The target, a STAS/SEC14 domain-containing protein: MPDHLVPAPKLVWQNDYYTVLIDAQLGIVWNVRSSKPFASLDELDTMMGAVVSYMEGLDRPRYSLLLDIRAGPGRNDPEFEAAISRLRRRWFHGFRRIGILVQTVVGAMQAQRYARQDGIRRLISSDEAAILRYLTQP

The starting design, an 86-residue minibinder: SKEKIKALVEILKGVVPEVPEANKAEAELGLKVVQEEVADEDGYSDEEKIEFVKQIITILINRMKEGKMDPKKIKMFEQQLKEVLQ

The two are predicted to dock like this:
């Protein structure tokens, strides 16, 4: 049992593809993509729909969102991008600030393309500390 | 500015051959995507292009660090990046 006052982010929801943790002290929802590739577009819709439905129950204005896609497999086929576009606004709306943590060229490319398409402001970076500073600004 | 974008692309071209062999395909993809994005007059703004190229360079420098490539070259690229972005 930890006995310090600075808690780690608390796991609140998970499926095989996404984990949601809440860092209540920093006011950050940490949404982490696993490395598991989707087996089909139906599975994508089901599993991404589930995590977004969970997050829609959160009091989003209290939080910034950190979407950590470092482990995620890159994918850019048109059917995948169409499926993602149906969910992106539901994923991001209402959070104070949004940061996308990437570590691959494909991930950075995809995140940048999505930001251009939907116009929702976000910081895309491979520097976790920079994202955390951005997300915790007053 | 277009001069800053050109300078960043030159840094990227220098980084690509210096990444570990395991990362050469990723580096070449990064250069290709950056060149396409920079050439797109109707796409991103100059400021957005600067940020995008910066991120690609940063990812590839991290590949050099993870692969324990020559630290003098890593520092050189980091300094070049810092100077262009000032």
């Amino acid at each position: 049992m930890p006995d310090h006052l600075v808690p780690a982010p608390k796991l609140v929801w998970q499926n095989d593809y996404y984990t949601v943790l809440i860092d209540a002290q920093l006011g950050i929802v940490w949404n982490v993509r696993s490395s598991k590739p989707f087996a089909s577009l139906d599975e994508l819709d089901t599993m991404m729909g589930a995590v977004v439905s969970y997050m829609e129950g959160l009091d989003r204005p209290r939080y910034s969102l950190l979407l950590d896609i470092r482990a995620g497999p890159g994918r850019n086929d048109p059917e995948f991008e169409a499926a993602i576009s149906r969910l992106r606004r539901r994923w991001f709306h209402g959070f104070r600030r949004i940061g996308i943590l990437v570590q691959t060229v494909v991930g950075a490319m995809q995140a940048q393309r999505y930001a251009r398409q939907d116009g929702i402001r976000r910081l895309i970076s491979s520097d976790e500390a920079a994202i955390l500073r951005y997300l915790t600004q007053p | 500015s277009k001069e800053k974008i050109k300078a960043l692309v030159e840094i990227l071209k220098g980084v690509v051959p210096e990444v570990p062999e395991a990362n050469k395909a990723e580096a070449e993809l990064g250069l290709k995507v950056v060149q396409e994005e920079v050439a797109d007059e109707d796409g991103y703004s100059d400021e957005e292009k600067i940020e995008f190229v910066k991120q690609i360079i940063t990812i590839l420098i991290n590949r050099m660090k993870e692969g324990k490539m020559d630290p003098k070259k890593i520092k050189m690229f980091e300094q070049q990046l810092k100077e262009v972005l000032q």

The site combines a helical stretch of the target (Val105, Val106, Ala108, Met109, Gln112, Ala115, Arg116) with strand residues (Val102, Leu123, Ile124, Ser125) and loop residues (Gln103, Thr104, Ser126). Below, residues numbered above 100 are the target's, and the rest are the binder's. All structures and binding outcomes here are computed predictions, not measurements. Each variant is made from and compared with the parent, the best design up to that point.

## Variant 1: Q55H

Is the predicted effect of Q55H on affinity positive, negative, or null?

Negative. An imidazole ring replaces a flexible amide on binder helix 3. Neither the starting design nor this variant docks reliably, so contacts cannot explain the loss.

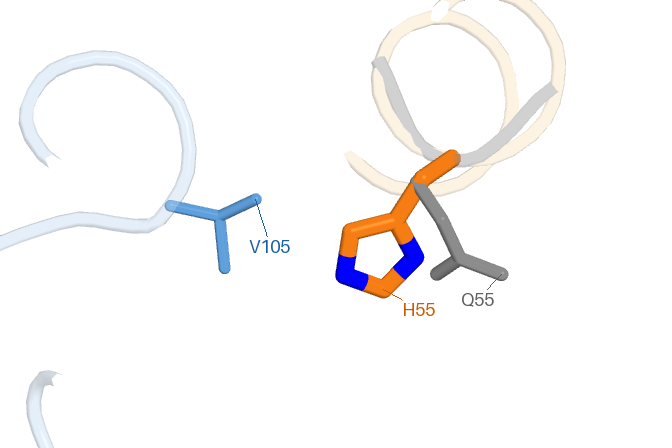
Q55H near target Val105, with the old side chain gray, the new one orange and target residues blue. Dashes in these pictures mark polar contacts in a single prediction; the text follows the consensus of the predictions, so the two can differ.

## Variant 2: R63K

Is this binder improved by R63K?

It appears not; predicted binding stays about the same. Lysine preserves a long, positively charged side chain on helix 3, which may be why it is tolerated. The parent keeps Arg63.

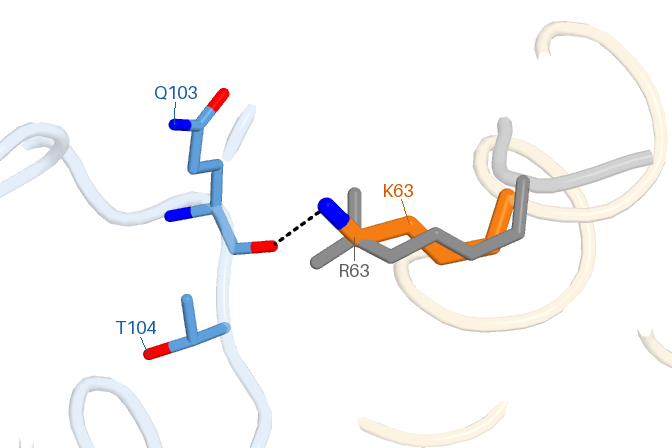
R63K beside target Gln103 and Thr104.

## Variant 3: F52M/R63A

Would you expect F52M/R63A to help this binder engage the target?

No, it should hinder engagement. Helix 3 loses an aromatic ring and a positive charge together. The binder's placement is uncertain, and neither change can be singled out.

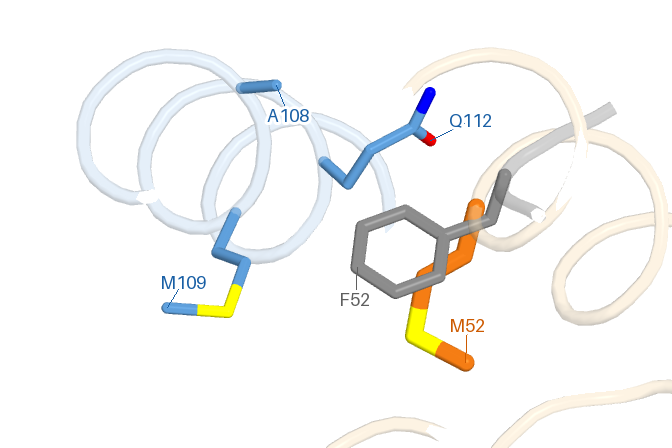
F52M with target Ala108, Met109 and Gln112.

## Variant 4: I56M

True or false: with I56M, the binder is predicted to bind less well than the parent.

True, it ranks lower. Methionine is still hydrophobic but more flexible than branched isoleucine. Shape may therefore matter at this helix 3 position, though no dependable contacts confirm it.

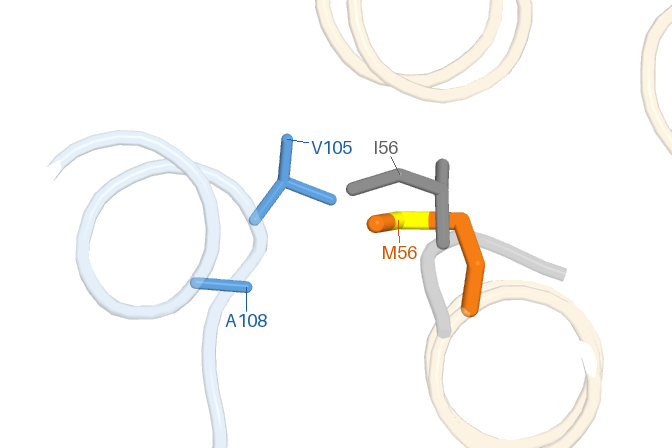
I56M with target Val105 and Ala108.

## Variant 5: F52S

Does F52S compromise predicted binding relative to the parent?

Yes, it does. Small, polar serine offers little of phenylalanine's hydrophobic surface. That is a plausible cost, but the docking is too uncertain to locate it.

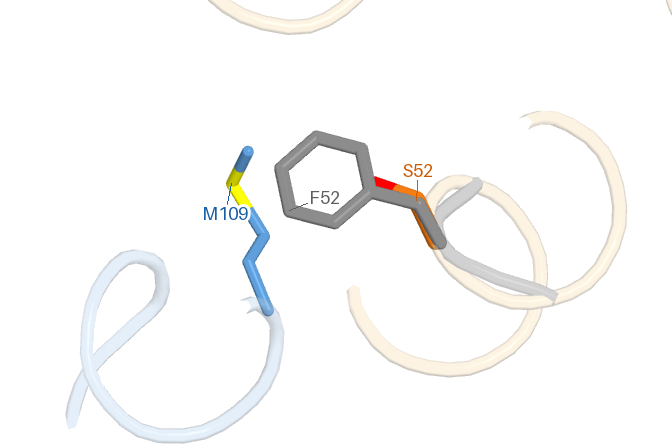
F52S near target Met109.

## Variant 6: R63S

What is the call on R63S: keep, cut, or indifferent?

Cut; modelled binding worsens. Since lysine is tolerated here, serine may lack useful length or charge. There are no reliable contacts to distinguish the two.

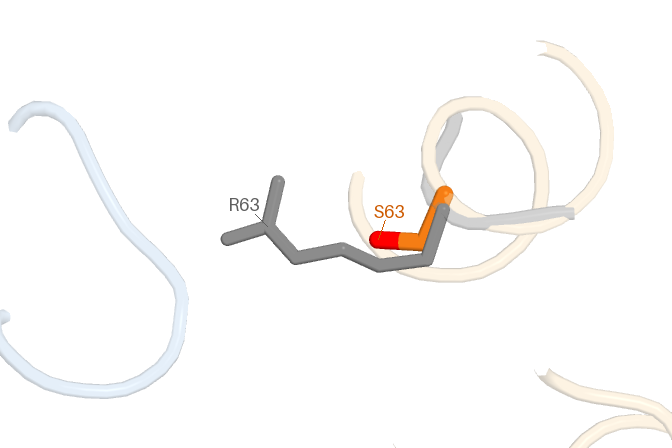
R63S, with no target residue close enough to draw.

## Variant 7: L60E

Is the computed effect of L60E on affinity positive, negative, or null?

Negative. A carboxylate replaces a hydrophobic side chain on helix 3. Burying that charge could be costly within the binder or against the target, but the complex remains unresolved.

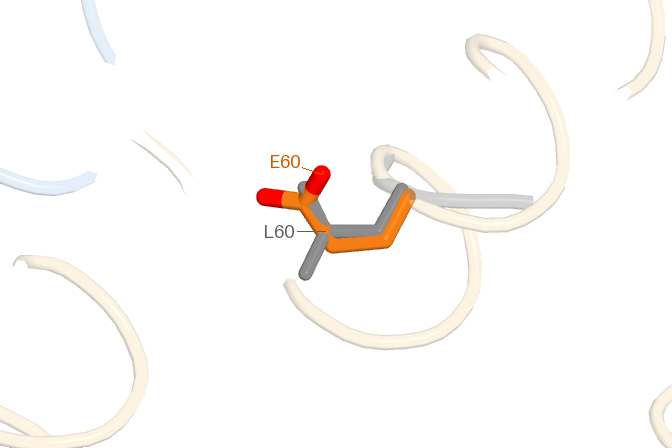
L60E, with no target residue within drawing range.

## Variant 8: F52Q

Does F52Q improve this binder?

It appears not; predicted binding worsens, and the docking stays uncertain. Glutamine is longer than serine yet also falls short, suggesting that length alone cannot replace the ring. The starting design remains the parent.

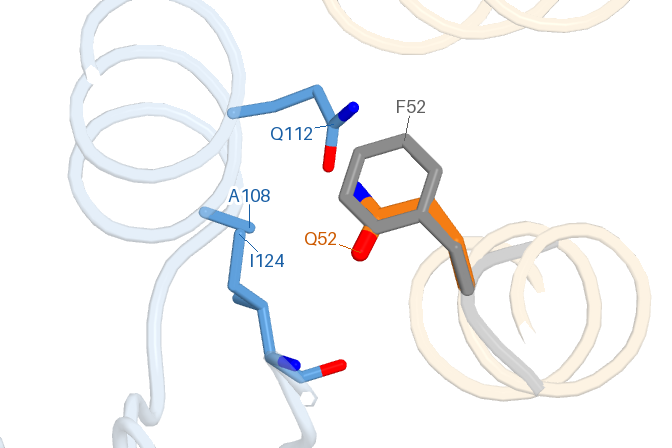
F52Q with target Ala108, Gln112 and Ile124.

## Variant 9: E51N

Would you expect E51N to help the binder engage the target?

Yes, it should help greatly. The binder now takes a well-defined position, with Asn51 on helix 3 hydrogen-bonding to the backbone of target Ile124. Asparagine's neutral amide can both donate and accept hydrogen bonds, so it may suit this strand better than glutamate's longer, charged side chain. This variant becomes the parent.

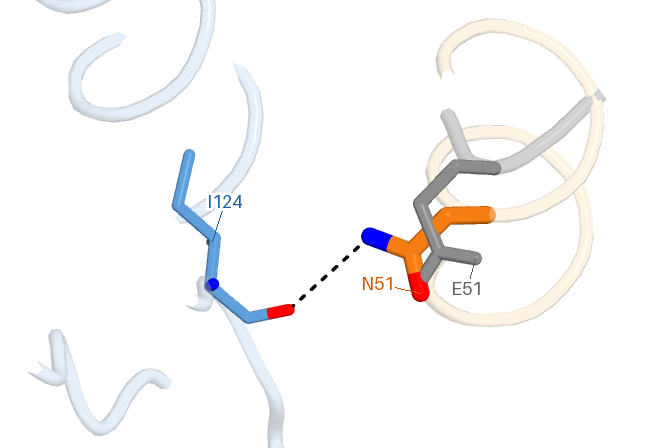
E51N beside target Ile124.

## Variant 10: I59Y

True or false: with I59Y, modelled binding falls below the parent's.

True, and by a wide margin. In the parent, Ile59 on helix 3 rests against target Gln103, Thor104 and Val105. With tyrosine, the binder no longer docks convincingly, perhaps because the ring is too bulky where the target's loop meets its helix.

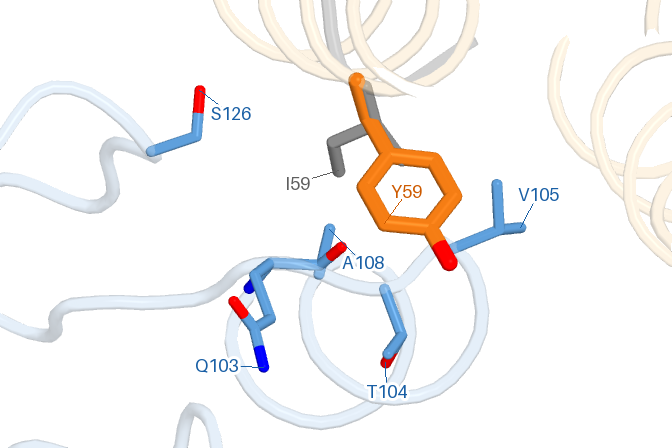
I59Y overlaid on the parent's pose, with target Gln103, Thr104 and Val105.

## Variant 11: Y44L/Q55Y

Does Y44L/Q55Y compromise predicted binding?

Yes, severely. The parent's loop residue Tyr44 lies against target Gln112 and Arg116 and hydrogen-bonds to the Gln112 backbone. Gln55 contacts target Ser125 and hydrogen-bonds to Ser126. The variant has no reliable placement. Leucine lacks tyrosine's ring and hydroxyl, and Tyr55 may crowd the strand, so either change could be responsible.

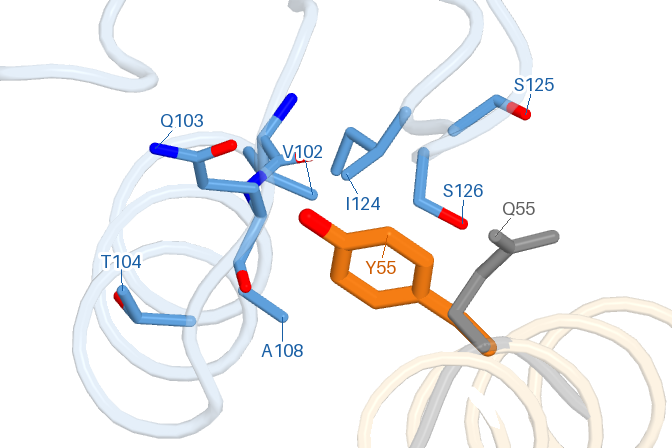
Q55Y overlaid on the parent's pose, with target Ile124, Ser125 and Ser126.

## Variant 12: F52N/I56R

Keep, cut, or indifferent: what is the call on F52N/I56R?

Cut; predicted binding worsens sharply. In the parent, Phe52 covers target Ala108, Met109 and Gln112, while Ile56 meets Val105. Polar and charged replacements probably suit this largely hydrophobic patch poorly, and the docking becomes uncertain. Their separate costs are unknown.

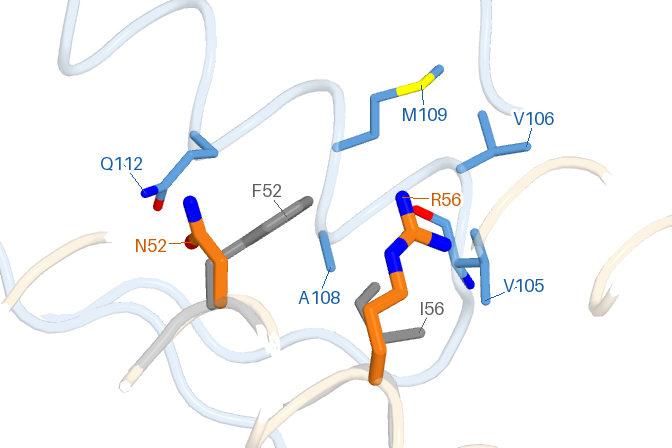
F52N/I56R overlaid on the parent's pose, with target Val105, Ala108, Met109 and Gln112.

## Variant 13: V33A

Is the expected effect of V33A on affinity positive, negative, or null?

Positive. On helix 2, alanine keeps valine's contact with target Met109. Binder Leu29 now also reaches Met109, and Glu37 touches and hydrogen-bonds to target Gln112. The smaller side chain may let its neighbours settle closer to the target helix. V33A joins E51N in the parent.

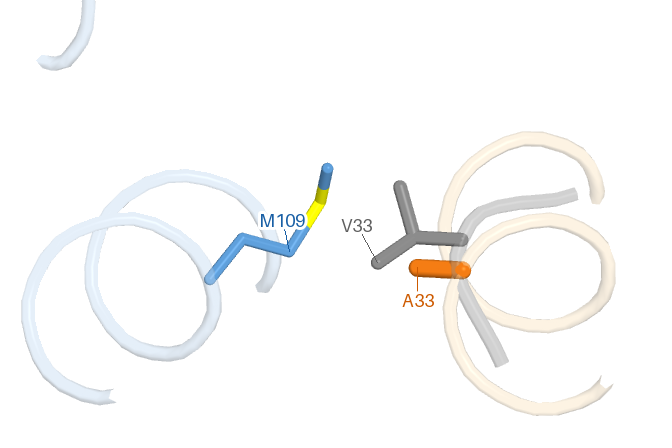
V33A beside target Met109.

## Variant 14: F52R/L60S

Is the binder improved by F52R/L60S?

It appears not; computed binding is far worse. The parent's Phe52 sits against target Ala108, Met109 and Gln112, whereas Leu60 only grazes Val105. The variant has no trustworthy docking. A charge at position 52 is a likely culprit, given the earlier losses there, but serine at 60 could also loosen the binder's fold.

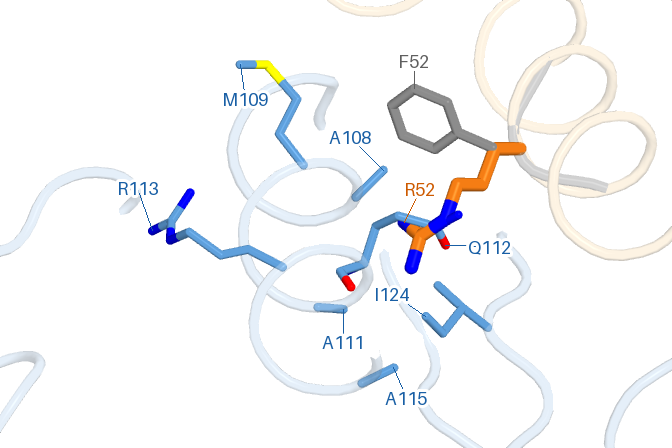
F52R overlaid on the parent's pose, with target Ala108, Met109 and Gln112.

## Variant 15: G43Y

Would you expect G43Y to help this binder engage the target?

No, modelled engagement seems essentially unaffected. Loop residue Gly43 only brushes target Arg116, while Tyr43 lies against it and hydrogen-bonds to it through the binder's backbone. The Glu48 backbone also gains a hydrogen bond to target Gln112. However, Asp40 loses its salt bridge with Arg116, and Tyr44 its bond to the Gln112 backbone. Gains and losses seem to cancel, and the parent keeps Gly43.

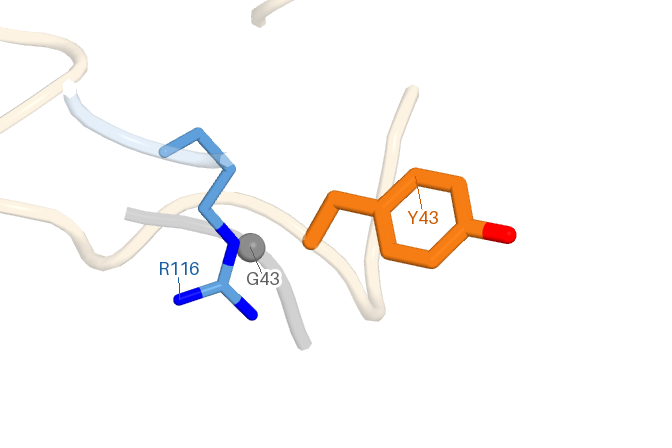
G43Y beside target Arg116.

## Variant 16: Q55V/R63Y

True or false: with Q55V/R63Y, the binder is expected to bind less well than the parent.

False; it is predicted to bind better. Val55 gives up glutamine's hydrogen bonds to target Ser126 and only skims Val102, Ala108, Ile124 and Ser125. Where Arg63 hydrogen-bonds to the backbone of target Gln103, Tyr63 bonds to that of Val105 and also rests against this residue. Binder Glu26 gains a bond to the Val106 backbone, although packing is lost between Leu29 and Val105, Glu37 and Gln112, and Phe52 and Ala108. The new contacts around Val105 may outweigh these losses, but neither change is tested alone. Both are carried forward.

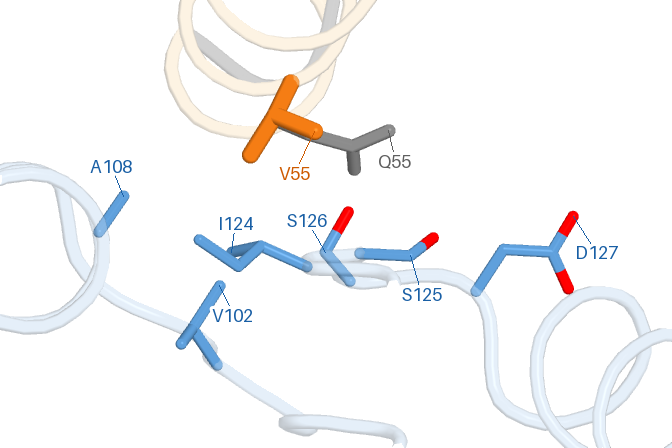
Q55V with target Val102, Ala108, Ile124, Ser125 and Ser126.

## The resulting design

The best design overall carries V33A/E51N/Q55V/R63Y. Its interface is confidently modelled, and it is predicted to bind far better than the start.

Its sequence: SKEKIKALVEILKGVVPEVPEANKAEAELGLKAVQEEVADEDGYSDEEKINFVKVIITILINYMKEGKMDPKKIKMFEQQLKEVLQ

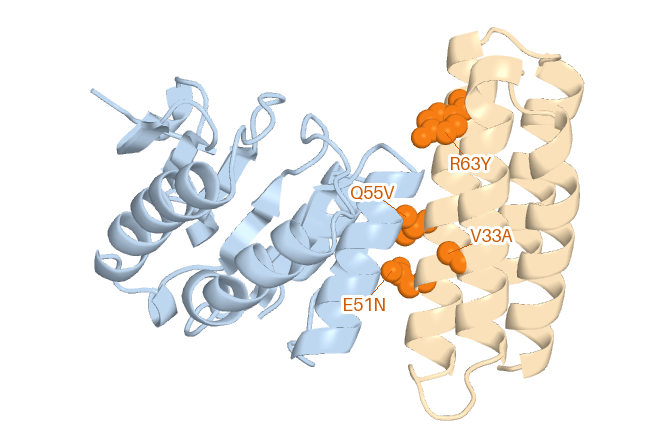
The whole final complex, with the target pale blue, the binder pale orange and side chains that differ from the start as orange spheres.

## What does this target want from a binder?

The predictions favor a hydrophobic centre over target Val105 and Met109: aromatic Phe52, branched Ile56 and Ile59, and Leu29 beside a small Ala33.

Around it, they favor hydrogen bonds to the target's backbone. Neutral Asn51, facing Ile124, brings the largest gain, while Glu26 and Tyr63 engage the region around Val105. Tyr63 and Val55 are supported only as a pair. Target Arg116 is met by acidic Glu37 and Asp40 and by the ring of Tyr44.

The predictions disfavor polar replacements for Phe52, methionine at 56, a bulky tyrosine at 59, glutamate at 51 or 60, and serine at 63. Added contacts that displace existing ones, as at position 43, bring no predicted gain.